# Mutating a minibinder against a Bradyrhizobium acyl-CoA thioesterase

Target, the acyl-CoA thioesterase: MDQEVRDRIADCSFRIYHRDIDMRGLVHTGTYVAYFESAANDMLRRSGVLGFFKPQPGAFAWVVRRVELTFHRPLAIDDLLHVSVTVARVGKSSLLFDGRIDRDGDALGDDPSVSASIVWVYVDASAQGAAPIPDEARAALLPLASTG

Starting minibinder: RLTLLVRNRFFYRDKDDNGKQRSGELIAKVTVDGDKATAEIKEIKGVKNAENAKVVSAKIVKDGKDVYVNRTIDIKGQRHFFSVEL

In silico complex, binder last:
């Protein structure tokens, strides 16, 4: 049996590459959205709930309703980023994610480089509006939400 | 038996500072023996007064071919979810 202690980093991390930089030398704003989406999917996968977000039968779907980013510090090519996403609230038809990006090497406890608030909504396109999150999905999501 | 020393970054809202978002790092020893998982907190960095932190649960979760150890840990009165892939 394997009795060796293995060191493992369990963060969702991204390095800023040249392709991520716009003509002004800044990271494309859309790149940050992609990082947060990737980190959200990774958190949901590791939690065993990602299957609830795959294509839904009929006219039901999960949609991104709102993405709010706040840029506190500049980031540059070759910076290593740690992207963290948590479920902040499970609503009747919505999920609120809270997120941040920290640059590797910055002190713990500092303000983030980027902070995010993201809302996904469960919708019924045939009713042209929000639909209640299915009971099974809601029960699986509630334990992931931070309390306090 | 598999033993991992796992580092997870996380963030929390600091109730003592108007809910300001702050980052921390959890270092935990995760042990998997058969179908059972346990976790031991080794260190929490970046969080003041975290000495009463405790593991609420640790369990193995499978998603297709992927296997994770998922832990809920109470840190300073807030529950945090941590995952590591085996």
């Amino acid at each position: 049996m394997d009795q060796e202690v293995r060191d493992r980093i369990a963060d969702c991390s991204f390095r800023i590459y040249h392709r991520d930089i716009d003509m002004r030398g800044l990271v494309h704003t859309g790149t940050y959205v992609a990082y947060f989406e990737s980190a959200a999917n990774d958190m949901l996968r590791r939690s065993g709930v990602l299957g609830f977000f795959k294509p839904q039968p009929g006219a039901f779907a999960w949609v991104v309703r709102r993405v709010e980013l706040t840029f506190h510090r500049p980031l540059a090519i070759d910076d290593l980023l740690h992207v963290s996403v948590t479920v902040a609230r499970v609503g009747k038809s919505s999920l609120l994610f809270d997120g941040r990006i920290d640059r590797d090497g910055d002190a713990l406890g500092d303000d983030p480089s980027v902070s995010a608030s993201i809302v996904w909504v469960y919708v019924d396109a045939s009713a042209q509006g929000a639909a209640p999150i299915p009971d099974e999905a809601r029960a699986a999501l509630l334990p992931l939400a931070s309390t306090g | 038996r598999l033993t991992l020393l796992v580092r997870n970054r996380f963030f929390y809202r600091d109730k003592d500072d108007n809910g300001k978002q702050r980052s921390g790092e959890l270092i935990a020893k995760v042990t998997v023996d058969g179908d059972k998982a346990t976790a031991e907190i080794k260190e929490i960095k970046g969080v003041k007064n975290a000495e009463n932190a405790k593991v609420v649960s640790a369990k193995i979760v499978k998603d297709g071919k992927d296997v994770y150890v998922n832990r809920t840990i109470d840190i300073k009165g807030q529950r945090h979810f941590f995952s590591v892939e085996l």

All structures and binding effects described here are computed predictions, not experimental measurements.

## Trial 1: Q21W and Y68F

What happens when binder Gln21 in strand 2 becomes tryptophan and Tyr68 in strand 5 becomes phenylalanine?

Result: Predicted affinity decreases sharply. In the parent sequence, Gln21 hydrogen-bonds to target Asp98 and Arg100, and Tyr68 rests against target Arg46. The variant cannot be placed reliably, so a clash from the bulky tryptophan is only a guess. The starting design remains the parent sequence.

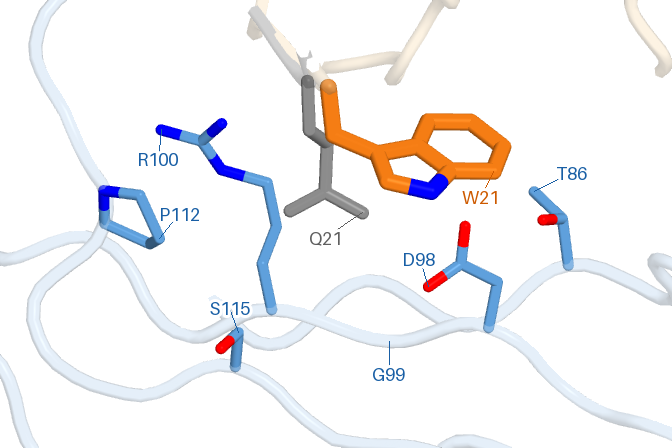
Q21W laid onto the earlier pose near target Asp98 and Arg100, with the old side chain gray, the new one orange and target residues blue. Here and below, any dashes link polar atoms that lie close in one sampled model; some don't hold up in repeat predictions, and the text doesn't count them.

## Trial 2: R9N and D63Y

How does the binder respond to asparagine for Arg9 in strand 1 and tyrosine for Asp63 in strand 4?

Result: Predicted affinity decreases. Arg9 forms a salt bridge with target Asp11 and touches His82, whereas Asn9 bonds to the backbone of target Arg8 and Ile9. Strand 1 changes partners, suggesting slippage along the target. That may outweigh Tyr63's new contacts with target Arg45, Leu50 and Lys54. Neither mutation is kept.

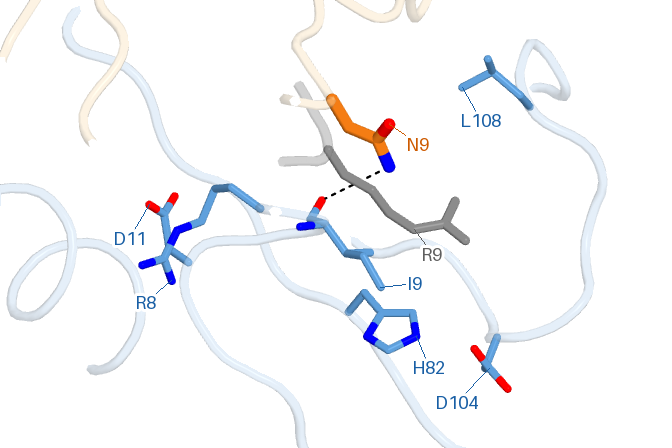
R9N with target Arg8, Ile9, Asp11 and His82.

## Trial 3: R9M and S83A

What if binder Arg9 becomes methionine while Ser83 in strand 6 becomes alanine?

Result: There is a large decrease in predicted affinity. Methionine lacks the charge that suits target Asp11, and alanine removes the hydroxyl from a residue touching target Arg46. Without a dependable model of the complex, their effects cannot be separated. The parent sequence stands.

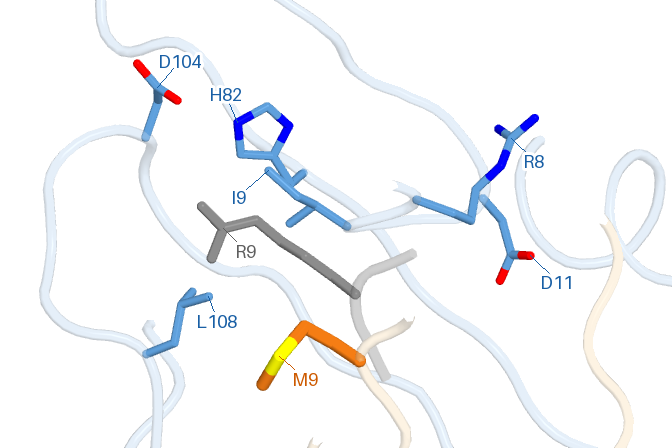
R9M near target Asp11 and His82.

## Trial 4: R1L and E85L

What do leucines do in place of the binder's N-terminal Arg1 and Glu85 in strand 6?

Result: Predicted affinity decreases. Leu1 gives up a faint contact with the target's N-terminus, while Leu85 retains the backbone hydrogen bond to target Arg8. Glutamate may suit the arginine-rich surroundings better, though the contacts do not establish this. Both mutations are dropped.

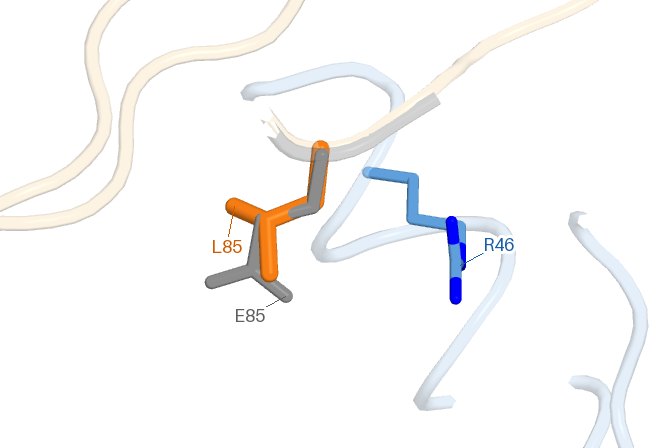
E85L beside target Arg46.

## Trial 5: N8G and E85Y

What follows from glycine at binder Asn8 in strand 1, together with tyrosine at Glu85?

Result: Predicted affinity decreases steeply. Asn8 only grazes target Ala10 and Asp11, but flexible glycine could destabilize its strand. Tyrosine, meanwhile, replaces a negative charge with a large ring. No reliable pose emerges to test either explanation, and the parent sequence is unchanged.

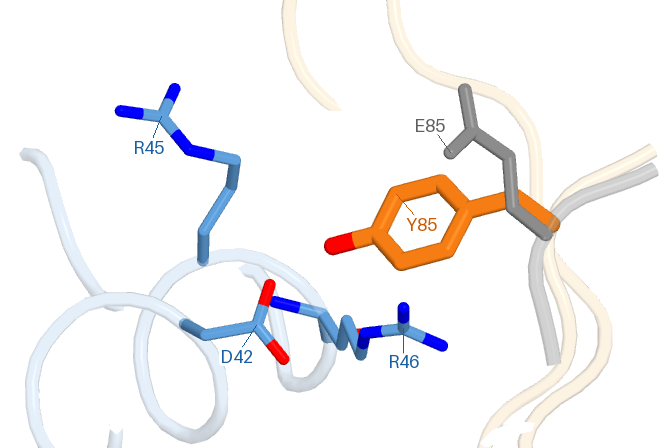
E85Y laid onto the earlier pose near target Asp42, Arg45 and Arg46.

## Trial 6: K15I and N70K

How does the binder fare with isoleucine for loop residue Lys15 and lysine for Asn70 in strand 5?

Result: The pair greatly decreases predicted affinity. Asn70 hydrogen-bonds to the backbone of target Arg46, whereas Lys70 merely brushes Ser47 and Leu144. Ile15 loses a marginal contact with target Gly148, and strand 1 shifts its pairing. The lost amide bond is a plausible contributor. Neither mutation stays.

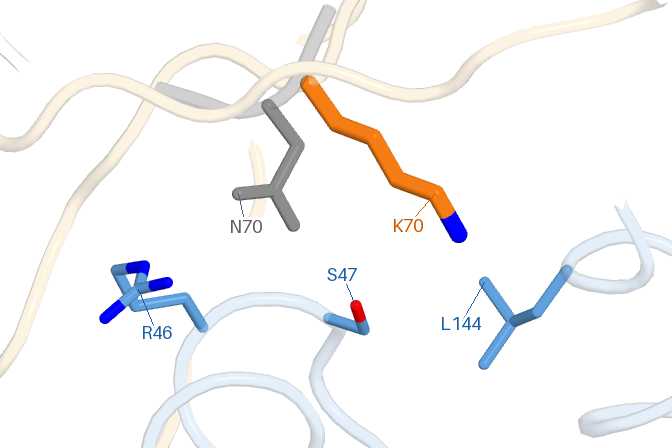
N70K with target Arg46, Ser47 and Leu144.

## Trial 7: S23A and E25R

What is the effect of changing Ser23 to alanine and Glu25 to arginine in binder strand 2?

Result: Predicted affinity increases. Ala23 gives up serine's hydrogen bond to the backbone of target Gly109, but Arg25 lies against target Leu108, which glutamate hardly reaches. Binder Arg7, Arg9 and Gln21 gain polar contacts with target Asp7, His82 and Gly99, respectively. The sheet may settle more closely, though neither mutation can be credited alone. Both enter the parent sequence.

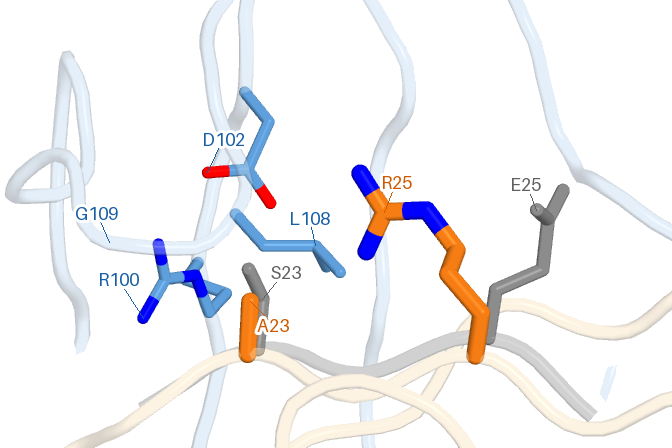
S23A and E25R with target Arg100, Leu108 and Gly109.

## Trial 8: V6Y and L86E

What happens with tyrosine at binder Val6 in strand 1 and glutamate at the C-terminal Leu86?

Result: A decrease in predicted affinity follows. Val6 lightly touches target Arg8 and Ala10, while Tyr6 leans on Arg6. Binder Thr3 and Leu5 lose backbone bonds as Arg7 gains one, suggesting that the ring disturbs strand alignment. Glu86 loses leucine's faint contact with target Arg8. The variant is set aside.

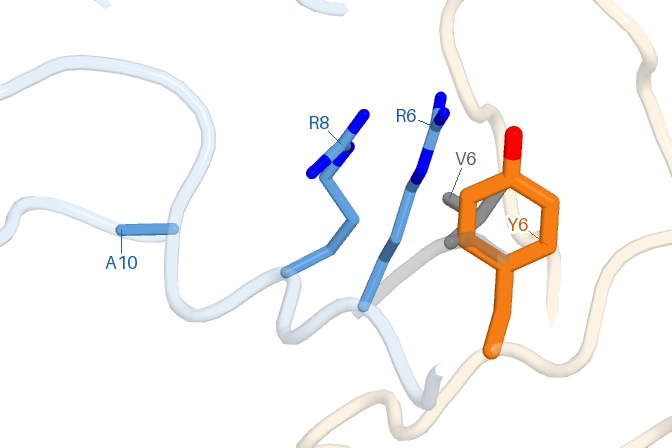
V6Y with target Arg6, Arg8 and Ala10.

## Trial 9: L5E and F11M

How do two mutations in binder strand 1, Leu5 to glutamate and Phe11 to methionine, affect the complex?

Result: Together they increase predicted affinity. Glu5 preserves the backbone bonds to target Arg6 and Arg8, despite sitting near negatively charged Asp7. Met11 covers the same target patch as phenylalanine: Ser84, Thr86, Asp98, Gly99 and Arg100. Its flexibility may permit a closer fit, since binder Val6, Ala23 and Phe81 gain packing with target Arg8, Arg100 and Met43, respectively. Both mutations carry forward, although binder Arg7 and Arg9 lose their salt bridges.

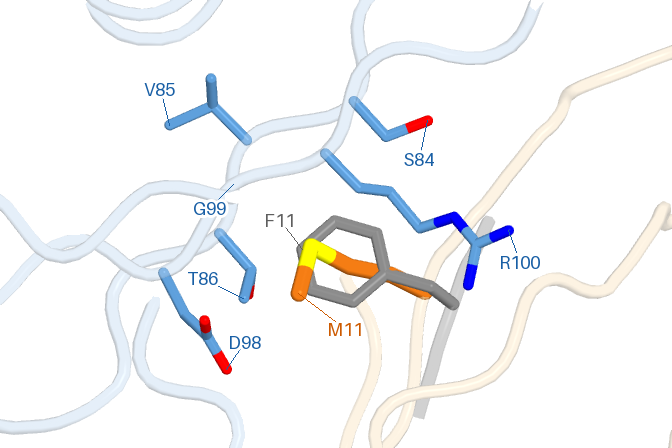
F11M with target Ser84, Thr86, Asp98, Gly99 and Arg100.

## Trial 10: D66L and E85P

What if binder Asp66 in strand 5 becomes leucine and Glu85 becomes proline?

Result: Predicted affinity decreases. Leucine cannot replace Asp66's salt bridge to target Arg45. Pro85 makes a backbone bond to target Arg8, but binder Arg7 loses its bond to target Ala10. Removing two acids from beside a basic surface probably contributes, and the parent sequence is retained.

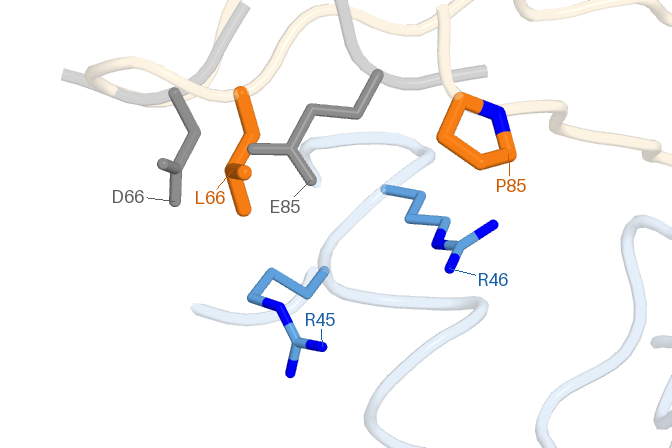
E85P and D66L near target Arg45 and Arg46.

## Trial 11: R79F and E85R

What comes of phenylalanine for Arg79 and arginine for Glu85 in binder strand 6?

Result: Predicted affinity decreases substantially. Arg79 skims the target's C-terminal segment, where Phe79 finds no lasting contact. Arg85 bonds through its backbone to target Arg8 but may be repelled by nearby arginines. Binder Val6 and Phe81 also lose their recent packing gains. Both mutations are discarded.

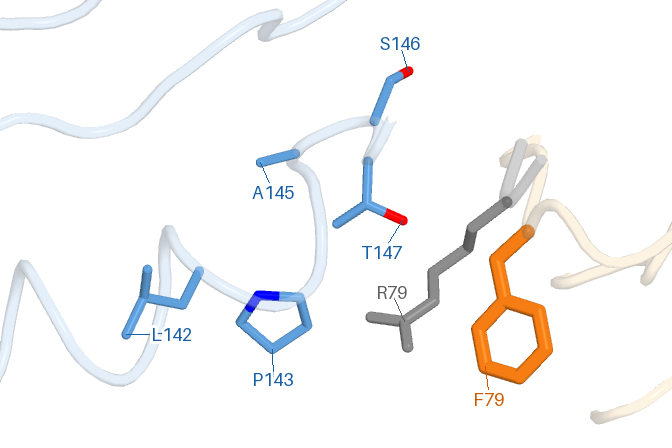
R79F near target Leu142, Pro143 and Ala145 to Thr147.

## Trial 12: A23K and G77V

How does the binder respond to lysine at Ala23 and valine at loop residue Gly77?

Result: The decrease in predicted affinity is large. Ala23 fits against target Arg100, where lysine could bring crowding and repulsion. Gly77 scarcely touches the target, but valine might strain its loop. The variant's placement is too uncertain to confirm either idea, so the parent sequence stays.

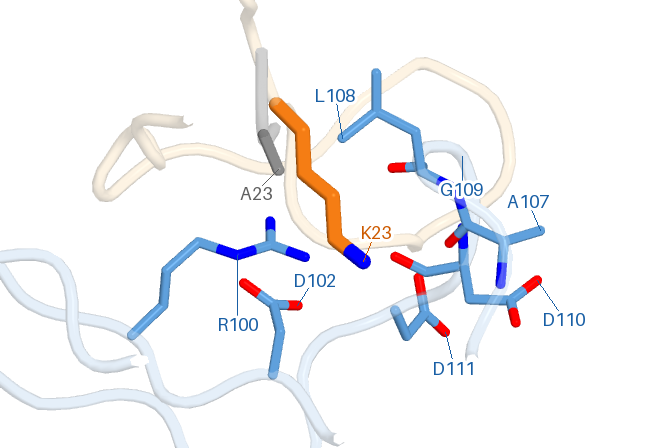
A23K laid onto the earlier pose near target Arg100, Asp102 and Leu108.

## Trial 13: Q21R and Y68F

What happens when binder Gln21 becomes arginine and Tyr68 becomes phenylalanine?

Result: Predicted affinity decreases, and the binder adopts a different pose. Arg21 trades glutamine's hydrogen bonds to target Asp98, Gly99 and Arg100 for salt bridges with Asp11 and Asp102. Phe68 leaves target Arg45 and Arg46 for Arg66 and Val119, lacking the hydroxyl that can bond to Arg45. Because trial 1 also includes Y68F, neither loss can be pinned on position 21. The pair is dropped.

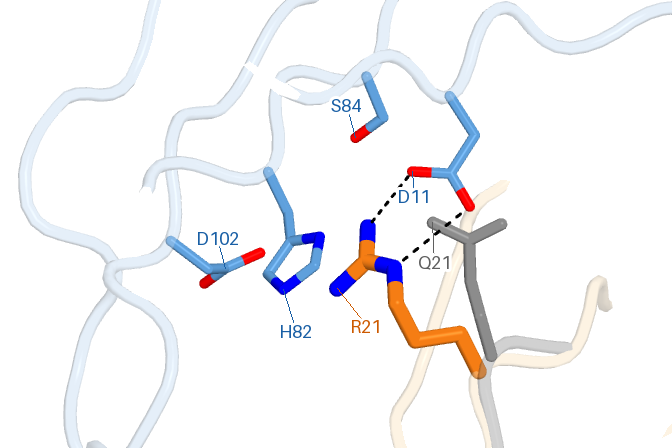
Q21R with target Asp11, His82 and Asp102, the old binder laid onto the new pose.

## Trial 14: E5D and R13P

What do aspartate at Glu5 and proline at Arg13 do in binder strand 1?

Result: Predicted affinity decreases markedly. Asp5 keeps the backbone bonds to target Arg6 and Arg8 and adds contact with Val5. Pro13, however, loses arginine's salt bridge to target Asp98 and may distort the strand, making it the likelier cause. Neither mutation is adopted.

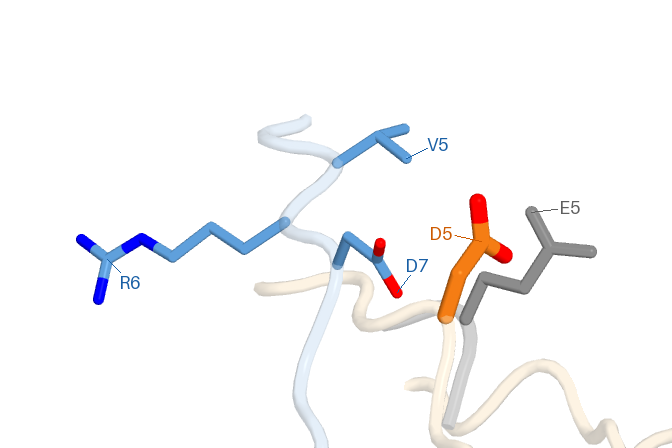
E5D with target Val5, Arg6 and Asp7.

## Trial 15: G24D and R25H

How does the design fare with aspartate for Gly24 and histidine for Arg25 in binder strand 2?

Result: These mutations strongly decrease predicted affinity. In the parent sequence, both residues only brush target Leu108, and the variant yields no trustworthy pose. The contacts do not explain the loss. The parent sequence is unchanged.

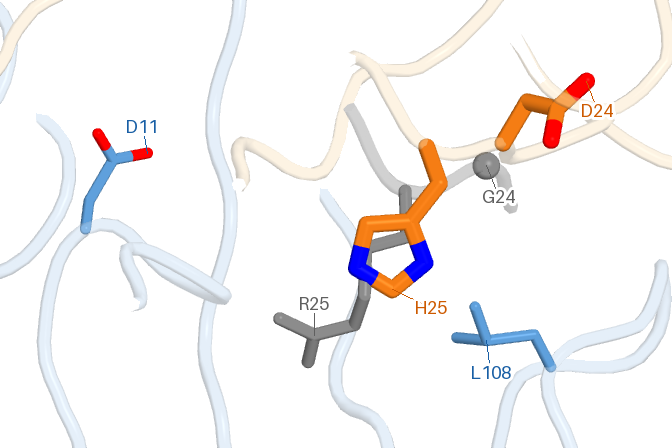
R25H and G24D near target Asp11 and Leu108.

## Trial 16: V6R and A23V

What if binder Val6 becomes arginine and Ala23 becomes valine?

Result: Predicted affinity decreases by a wide margin. Val6 rests on target Arg8, which could repel another arginine. Valine at position 23, like lysine earlier, may be too large beside target Arg100. Both ideas remain tentative without a well-defined complex, and neither mutation is kept.

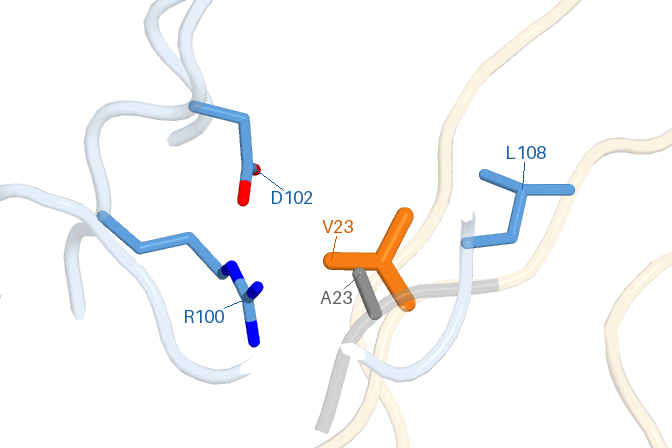
A23V near target Arg100, Asp102 and Leu108.

## Trial 17: N8Q and T72L

What follows when binder Asn8 becomes glutamine and Thr72 in strand 5 becomes leucine?

Result: Predicted affinity increases. Glutamine, one carbon longer, lies against target Ala10 and hydrogen-bonds to its backbone, where asparagine only grazes. Leu72 adds a nonpolar contact with target Pro143, where threonine has no stable partner. Extra reach plausibly helps at both sites, and both mutations join the parent sequence.

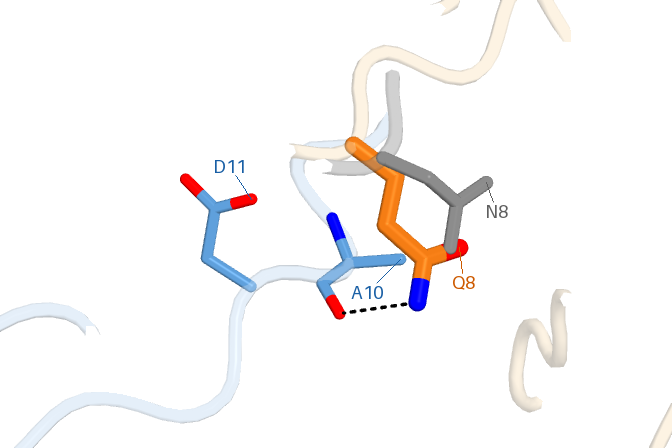
N8Q with target Ala10 and Asp11.

## Trial 18: M11W and R13L

How does the binder respond to tryptophan at Met11 and leucine at Arg13?

Result: Predicted affinity decreases sharply. Trp11 still touches target Asp98 and Arg100 but loses Ser84, Thr86 and Gly99, suggesting that it is too bulky. Leu13, like proline earlier, forfeits the salt bridge to target Asp98. Binder Gln8 and Gln21 also lose hydrogen bonds. The parent sequence stands.

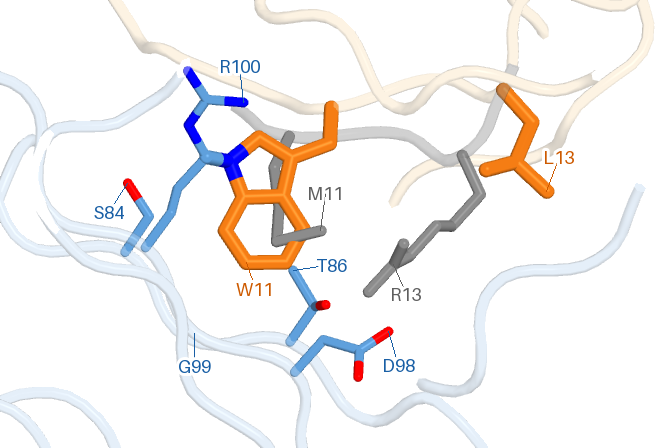
M11W and R13L with target Ser84, Thr86, Asp98, Gly99 and Arg100.

## The final design

The best design comes from trial 17 and carries L5E, N8Q, F11M, S23A, E25R and T72L. Its predicted affinity is far higher than the starting design's, and its interface is modelled with confidence.

Final sequence: RLTLEVRQRFMYRDKDDNGKQRAGRLIAKVTVDGDKATAEIKEIKGVKNAENAKVVSAKIVKDGKDVYVNRLIDIKGQRHFFSVEL

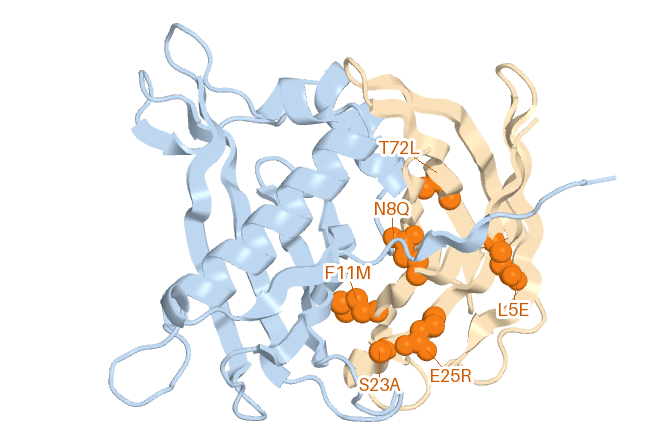
The final complex, with the target pale blue, the binder pale orange and side chains that differ from the start as orange spheres.

## What this target wants from a binder

Since every trial pairs two mutations, single-position preferences are inferences. The predictions favor a strand that pairs backbone to backbone with target Arg6, Arg8 and Ala10 through binder positions 3, 5 and 7. Alongside it, they favor compact Val6, a long amide at position 8, and Arg9 against target Asp11 and His82.

Around target Asp98 and Arg100, the favored binder residues are flexible, nonpolar Met11, positively charged Arg13, hydrogen-bonding Gln21 and small Ala23. Lys20 pairs with target Asp111.

Against the target's helices, the predictions favor polar Asp66, Tyr68 and Asn70 near Arg45 and Arg46, with hydrophobic Leu72 on Pro143 and Phe81 on Met43 and Leu144. They also favor keeping binder Glu85, despite its sparse contacts.

The changes to avoid, by these predictions, are tryptophan at binder position 11, larger side chains at 6, 21 or 23, loss of arginine at 9 or 13, and glycine or proline in the pairing strand.